# Shaping a minibinder against an RNase A-like domain

The target is an RNase A-like domain-containing protein from an unclassified Ruminococcus.

Target sequence: MELSKQLYREIEELQVKELFRAYNPDHMERKHILVTDGDLLQRLCRIKIEKDEIILCTKFSEPLDEVLNLIHDCILKNTRDIEKWNPLKTDLVLHMPLGKVIGYGYVQRTDTTRPFKMSAIRIILSASPVKGRLLAVRTAYPVPDSDEIDEVWEAKDEYEDKLQKNRQKKRELLMLSFLMN

Starting binder sequence: MKRKNKENAGVITMKKPPREKRKEFRETRAKLKAAGLSPQEVFKILDDRFPGMFDVTPDDELF

Backbone model:
């Protein structure tokens, strides 16, 4: 039987919560549903800043049952990617805009008093560690869609411009202090 | 080398593109929207045209 036929059967016949139970079943729930805003911000404070990266922590705005239904619907809508996928070789990342806000998050080195809205989802599919199964859901989380990513870029630019202006002002004040003493 | 630090669990890392690439992205997005494409169609074309802008996987999230 072709791998894609078995994958389709598993998707259609199993509830998504059963697919998650092949991995740490509370990981997504703990990290992206039950997590508090303070926990998201604290996590961002621990991460080292990389020059060419945007670092963010996100969570769903919906309860687990709604998130599970959403994941299942998104998996069914991405059959073209699943048909090409060999779960014995790699993970599969599904990435889909949903046309509505499903979560929010914070971005490192931006104004953290206002979260960013998230209207797309990423879902990580993997080979199941359960004997006799091919498909498991490793995790899922909300991410920005194409408009929302632009807002993130603009916020990063604004923050960096503000830092540059503050450094320039500090340099000017230090120069004045030196000249007056 | 990939991150091996458990402290990165639940963190999403995306590439920050240069300003010139962001300008191309915005112009393409505007043309697609003006052509009446749905958000899903716009996203797919942008993802194909500008690979890596949406593509980040947190390798350490799973354990």

Every structure here is predicted, and every verdict on binding is computed from those structures rather than measured.

## The binder's loops and second helix

How does p.Glu61Tyr change affinity for the target? It probably leaves predicted affinity unchanged, so the starting design remains the current lead. In the binder's tail, Glu61 only grazes target His27 and Thr139, whereas tyrosine rests against target Arg138. An aromatic ring can pair well with arginine, but this contact brings no evident benefit.

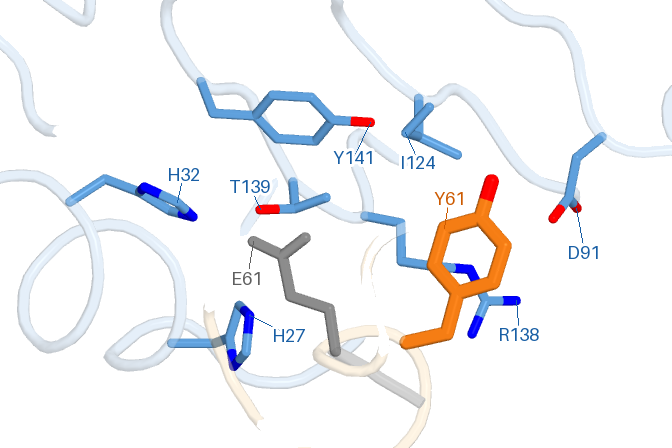
The p.Glu61Tyr edit, with the old side chain gray, the new one orange, and target residues including His27, Arg138 and Thr139 blue. These views use one predicted model apiece and draw its polar contacts as dashes; the text goes by what most predictions agree on, which may be fewer bonds.

Do p.Lys16Leu and p.Arg26Phe together undermine what the current lead does well? Yes, predicted binding weakens, and neither is kept. Loop residue 16 loses its salt bridge to target Glu160, and residue 26, in the second helix, loses one to target Asp150. Both new side chains lie against target Trp153, but hydrophobic contact seems a poor trade for charge pairing on this acidic surface. Either edit could be responsible.

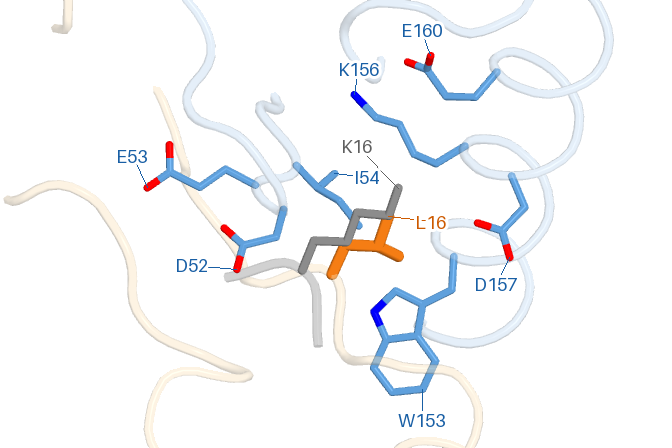
The p.Lys16Leu edit beside target Asp52, Ile54, Trp153 and Glu160.

If we swap in p.Arg19Glu, does the binder hold on any differently? Not really: modelled binding is much the same, and the current lead stays. Arg19, in the second helix, forms a salt bridge with target Asp157, while glutamate finds no lasting partner. That bridge appears dispensable, perhaps because binder Arg22 also pairs with Asp157.

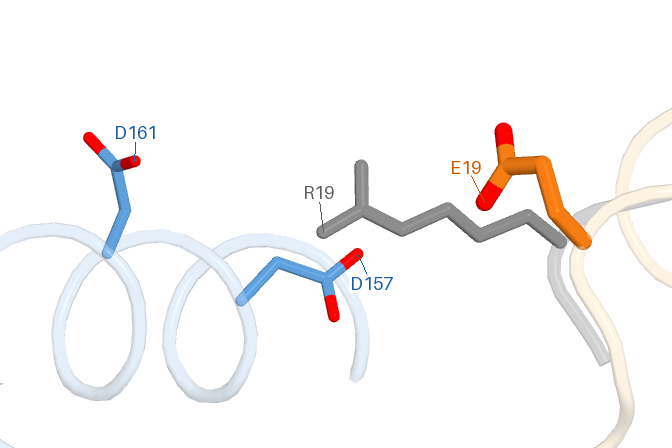
The p.Arg19Glu edit near target Asp157 and Asp161.

What, simply put, does p.Arg29Asn do to affinity? It raises predicted affinity, and this design becomes the current lead. From the second helix, Arg29 forms salt bridges with target Asp147 and Asp150 and a hydrogen bond to the backbone of target Ser146. Asparagine gives up the bridges and hydrogen-bonds to Ser146 and Asp147. Elsewhere, binder Pro39 gains contact with target Pro97, and binder Val56 with target Arg122. The shorter polar side chain may let the two surfaces settle together more comfortably.

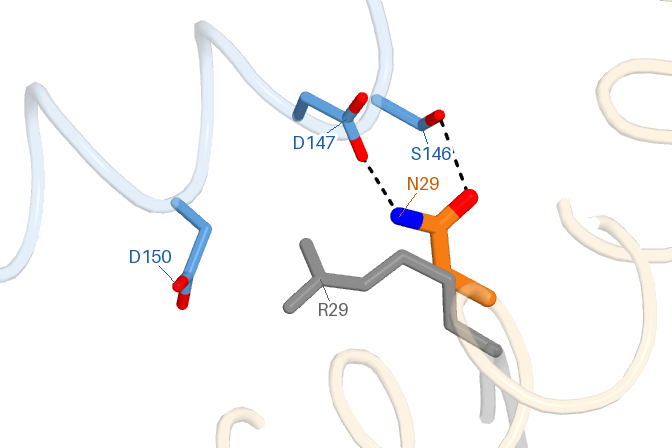
The p.Arg29Asn edit with target Ser146, Asp147 and Asp150.

## The binder's strand and third helix

If p.Met14Val were the only difference from the current lead, would binding remain the same? Yes, it is predicted to, and methionine stays. Both versions of this strand residue make a backbone hydrogen bond with target Ile54 and touch target Leu56 and Ile149. Valine no longer reaches target Pro144, but it suits a strand and apparently preserves enough hydrophobic contact.

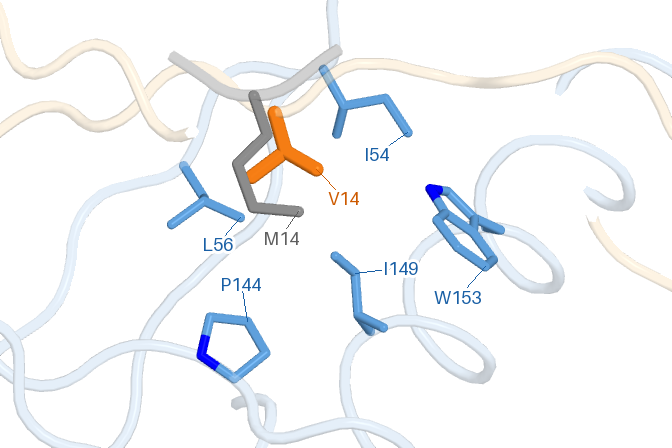
The p.Met14Val edit among target Ile54, Leu56, Pro144 and Ile149.

Does the p.Phe43Tyr design retain, exceed or fall short of the current lead's binding? It retains it in the prediction, so the edit is set aside. Either ring, projecting from the third helix, sits against target His95 and Pro97. The added hydroxyl finds no hydrogen-bond partner on the target, which may be why it matters so little.

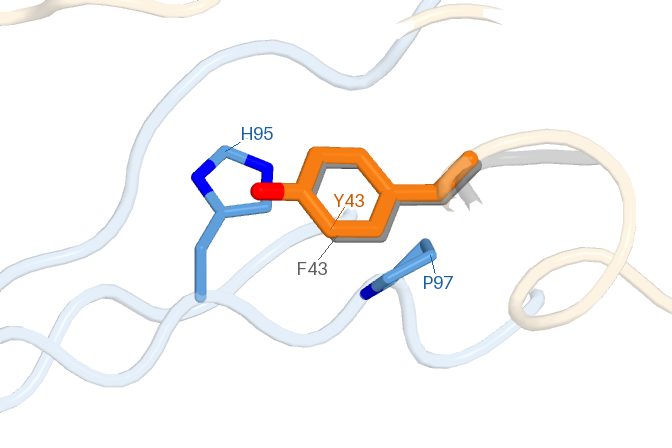
The p.Phe43Tyr edit next to target His95 and Pro97.

How does p.Val42Ser change affinity? Computed affinity is probably unaffected, and the current lead stands. Val42, also in the third helix, only brushes target Ser146, and serine makes no consistent contact. A few contacts shift elsewhere, but this position seems too peripheral for the added polarity to count.

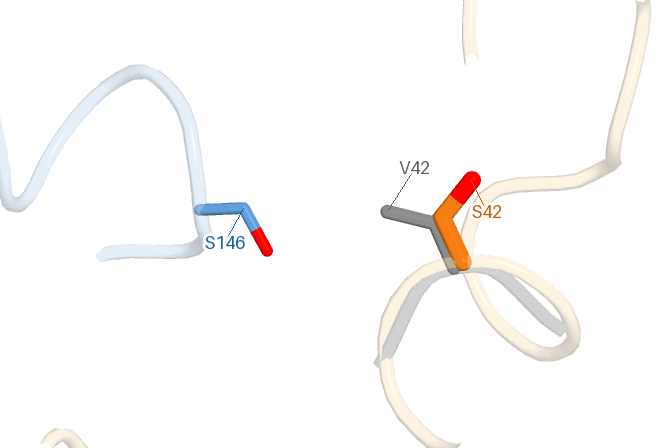
The p.Val42Ser edit near target Ser146.

## The binder's amino-terminal region and the patch around target Ser146

Do p.Glu7Ser and p.Asn29Pro undermine the current lead's strengths? Yes, predicted binding is far worse, and both are dropped. Before the edits, Glu7 in the first helix scarcely meets target Ile47, while Asn29 hydrogen-bonds to target Ser146 and Asp147. Afterwards the binder cannot be placed reliably, so its contacts are unknown. Proline lacks a backbone amide hydrogen and could disrupt the second helix, making it the likelier cause, though neither edit is tested alone.

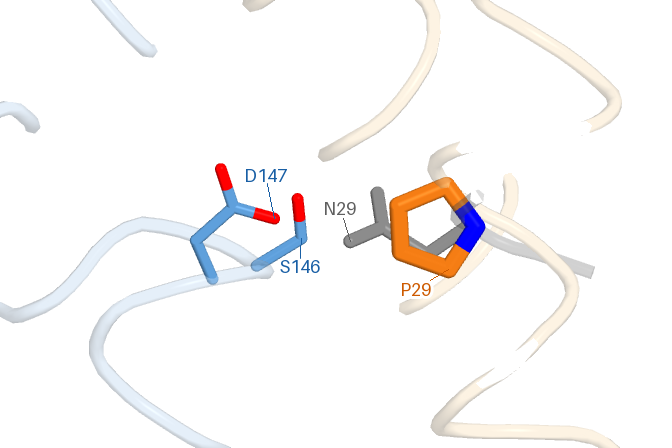
The p.Asn29Pro edit, overlaid on the earlier design's pose, with target Ser146 and Asp147.

With p.Ala9Ser swapped in, does the binder grip any differently? Not in the model, so alanine remains. This loop residue hydrogen-bonds to target Arg43 through its backbone, which either small side chain allows.

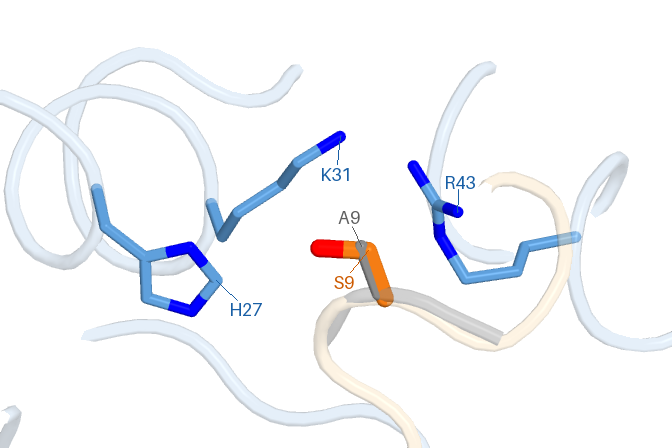
The p.Ala9Ser edit with target His27, Lys31 and Arg43.

It may be a basic question, but what do p.Arg26Tyr and p.Asn29Glu do to affinity? They reduce predicted affinity and are not carried forward. Tyr26 touches target Trp153 and hydrogen-bonds to the backbone of target Ser146 and Asp150, but forfeits arginine's salt bridges to target Asp150 and Glu154. Glu29 keeps a hydrogen bond to Ser146 and loses the one to target Asp147, which also parts from binder Lys33. Removing a positive charge and adding a negative one plausibly suits this acidic patch poorly, although the two effects cannot be separated.

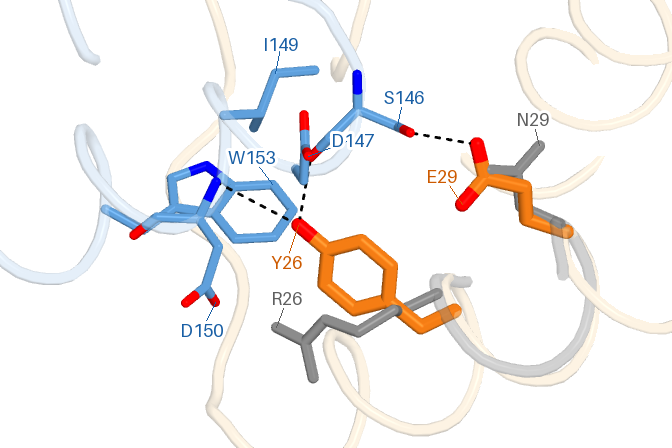
The p.Arg26Tyr and p.Asn29Glu edits, with the old binder overlaid on the new pose, near target Ser146, Asp147, Asp150 and Trp153.

If p.Lys33Met and p.Phe54Leu were the only differences, would binding stay the same? Yes, that is the expected result, and the current lead is unchanged. In the second helix, Met33 cannot keep lysine's salt bridge to target Asp147. In the tail, Leu54 still meets target Ser146 and Ile149, but loses contact with target His95 and a backbone hydrogen bond to target Arg122. Those losses may be minor, or offset as binder Met14 reaches target Val152 and binder Val56 reaches target Val143.

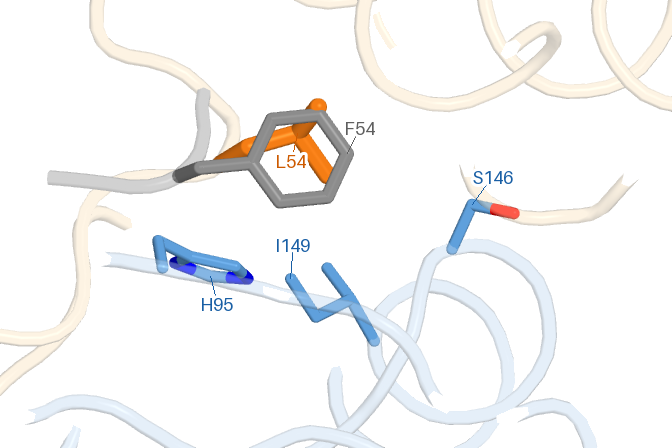
The p.Phe54Leu edit beside target His95, Ser146 and Ile149.

## The surface around target His95, Arg122 and Ile149

Does a design with p.Phe43His and p.Val56Tyr match, exceed or fall short of the current lead? It exceeds it in predicted binding and takes its place. His43 touches target His95 and Pro97, just as phenylalanine does. In the tail, Val56 leans only on target Arg122, whereas Tyr56 also reaches target His95, Val143, Pro144 and Ile149. It hydrogen-bonds to the backbone of Pro144, and its own backbone bonds to Arg122. A large ring with a polar tip seems to fit this mixed surface, but the gain belongs to the pair of edits.

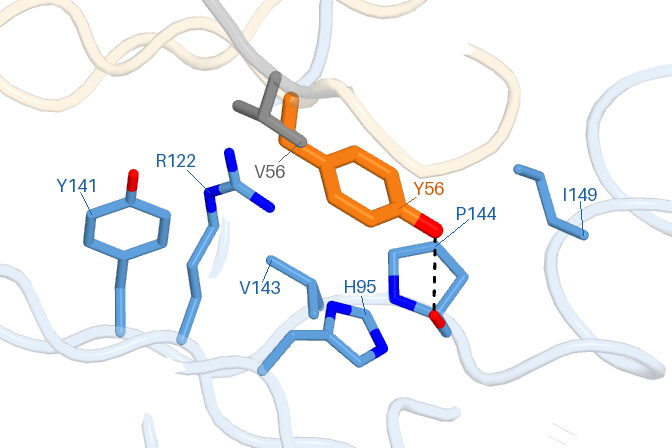
The p.Val56Tyr edit among target His95, Arg122, Val143, Pro144 and Ile149.

How do p.Met14Arg and p.Tyr56Asp change affinity? They probably leave predicted affinity where it is, and neither is adopted. Arg14 keeps the strand's backbone bond and contact with target Ile149, but sheds other hydrophobic contacts and brings a positive charge close to target Arg122. Asp56 trades tyrosine's broad contact for a salt bridge to that same arginine and a hydrogen bond to target Tyr141. These polar interactions may compensate, so tyrosine is not the only workable choice at 56.

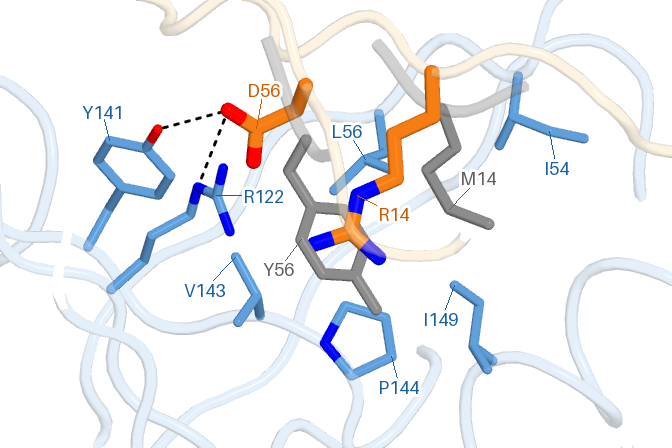
The p.Met14Arg and p.Tyr56Asp edits with target Ile54, Arg122, Tyr141 and Ile149.

Does p.Met14Phe undermine what the current lead already does well? No, it builds on it, improving predicted binding and becoming the current lead. Like methionine, phenylalanine makes the backbone bond to target Ile54 and nestles against target Ile54, Leu56, Ile149 and Val152, though it loses contact with target Trp153. The contacts alone do not explain the gain; a rigid ring may fill this hydrophobic site more snugly than a flexible chain.

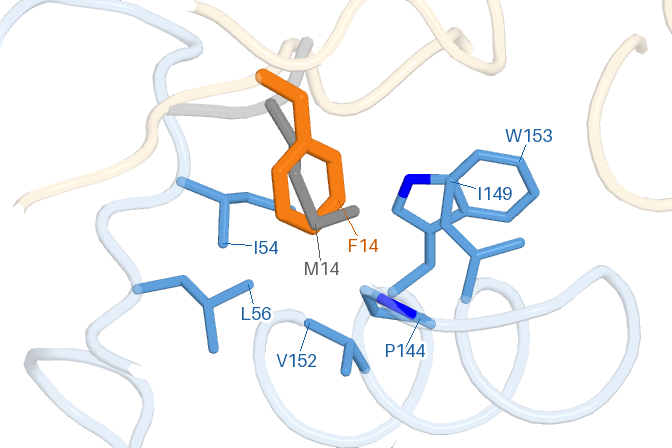
The p.Met14Phe edit among target Ile54, Leu56, Ile149 and Val152.

If we swap in p.Phe54Tyr, does the binder hold on any differently? Yes, its predicted hold weakens, so phenylalanine stays. In the tail, Tyr54 keeps the contacts with target Ser146 and Ile149 and the backbone bond to target Arg122, and adds target His95. However, binder Phe14 loses target Val152, while binder Lys15 and Lys16 lose target Trp153. Making room for the hydroxyl may shift the binder enough to loosen these other contacts.

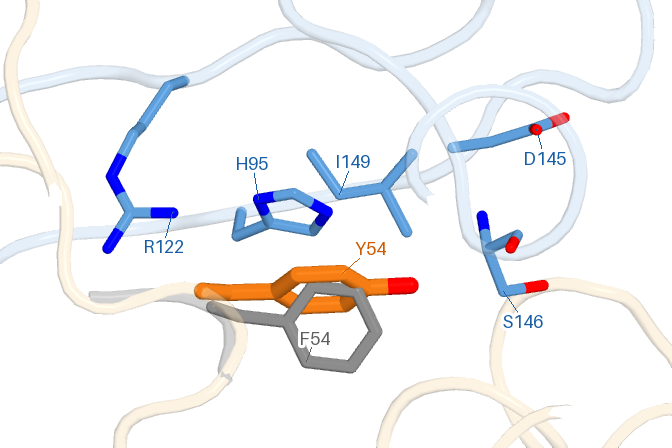
The p.Phe54Tyr edit near target His95, Arg122, Ser146 and Ile149.

## The whole interface

The best design overall carries p.Met14Phe, p.Arg29Asn, p.Phe43His and p.Val56Tyr. Its interface is modelled with confidence, and its predicted binding is far better than the starting design's.

Final binder sequence: MKRKNKENAGVITFKKPPREKRKEFRETNAKLKAAGLSPQEVHKILDDRFPGMFDYTPDDELF

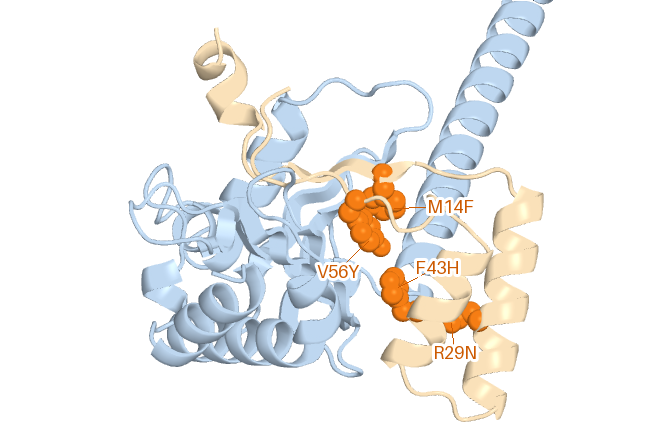
The final complex, with the target pale blue, the binder pale orange, and side chains that differ from the start as orange spheres.

So what does this target want? The predictions favor a binder strand paired with target Ile54 and Leu56, with phenylalanine at binder position 14 in the adjoining hydrophobic site. Facing the target's acidic helix, they favor short, neutral asparagine at 29 and appear to favor positive side chains at 16 and 26, while the charge at 19 is dispensable. They also favor histidine at 43 together with tyrosine at 56, and a nonpolar side chain at 54.

They disfavor tyrosine at 54 and, on the evidence of paired edits only, proline or glutamate at 29 and trading the salt bridges at 16 and 26 for hydrophobic bulk.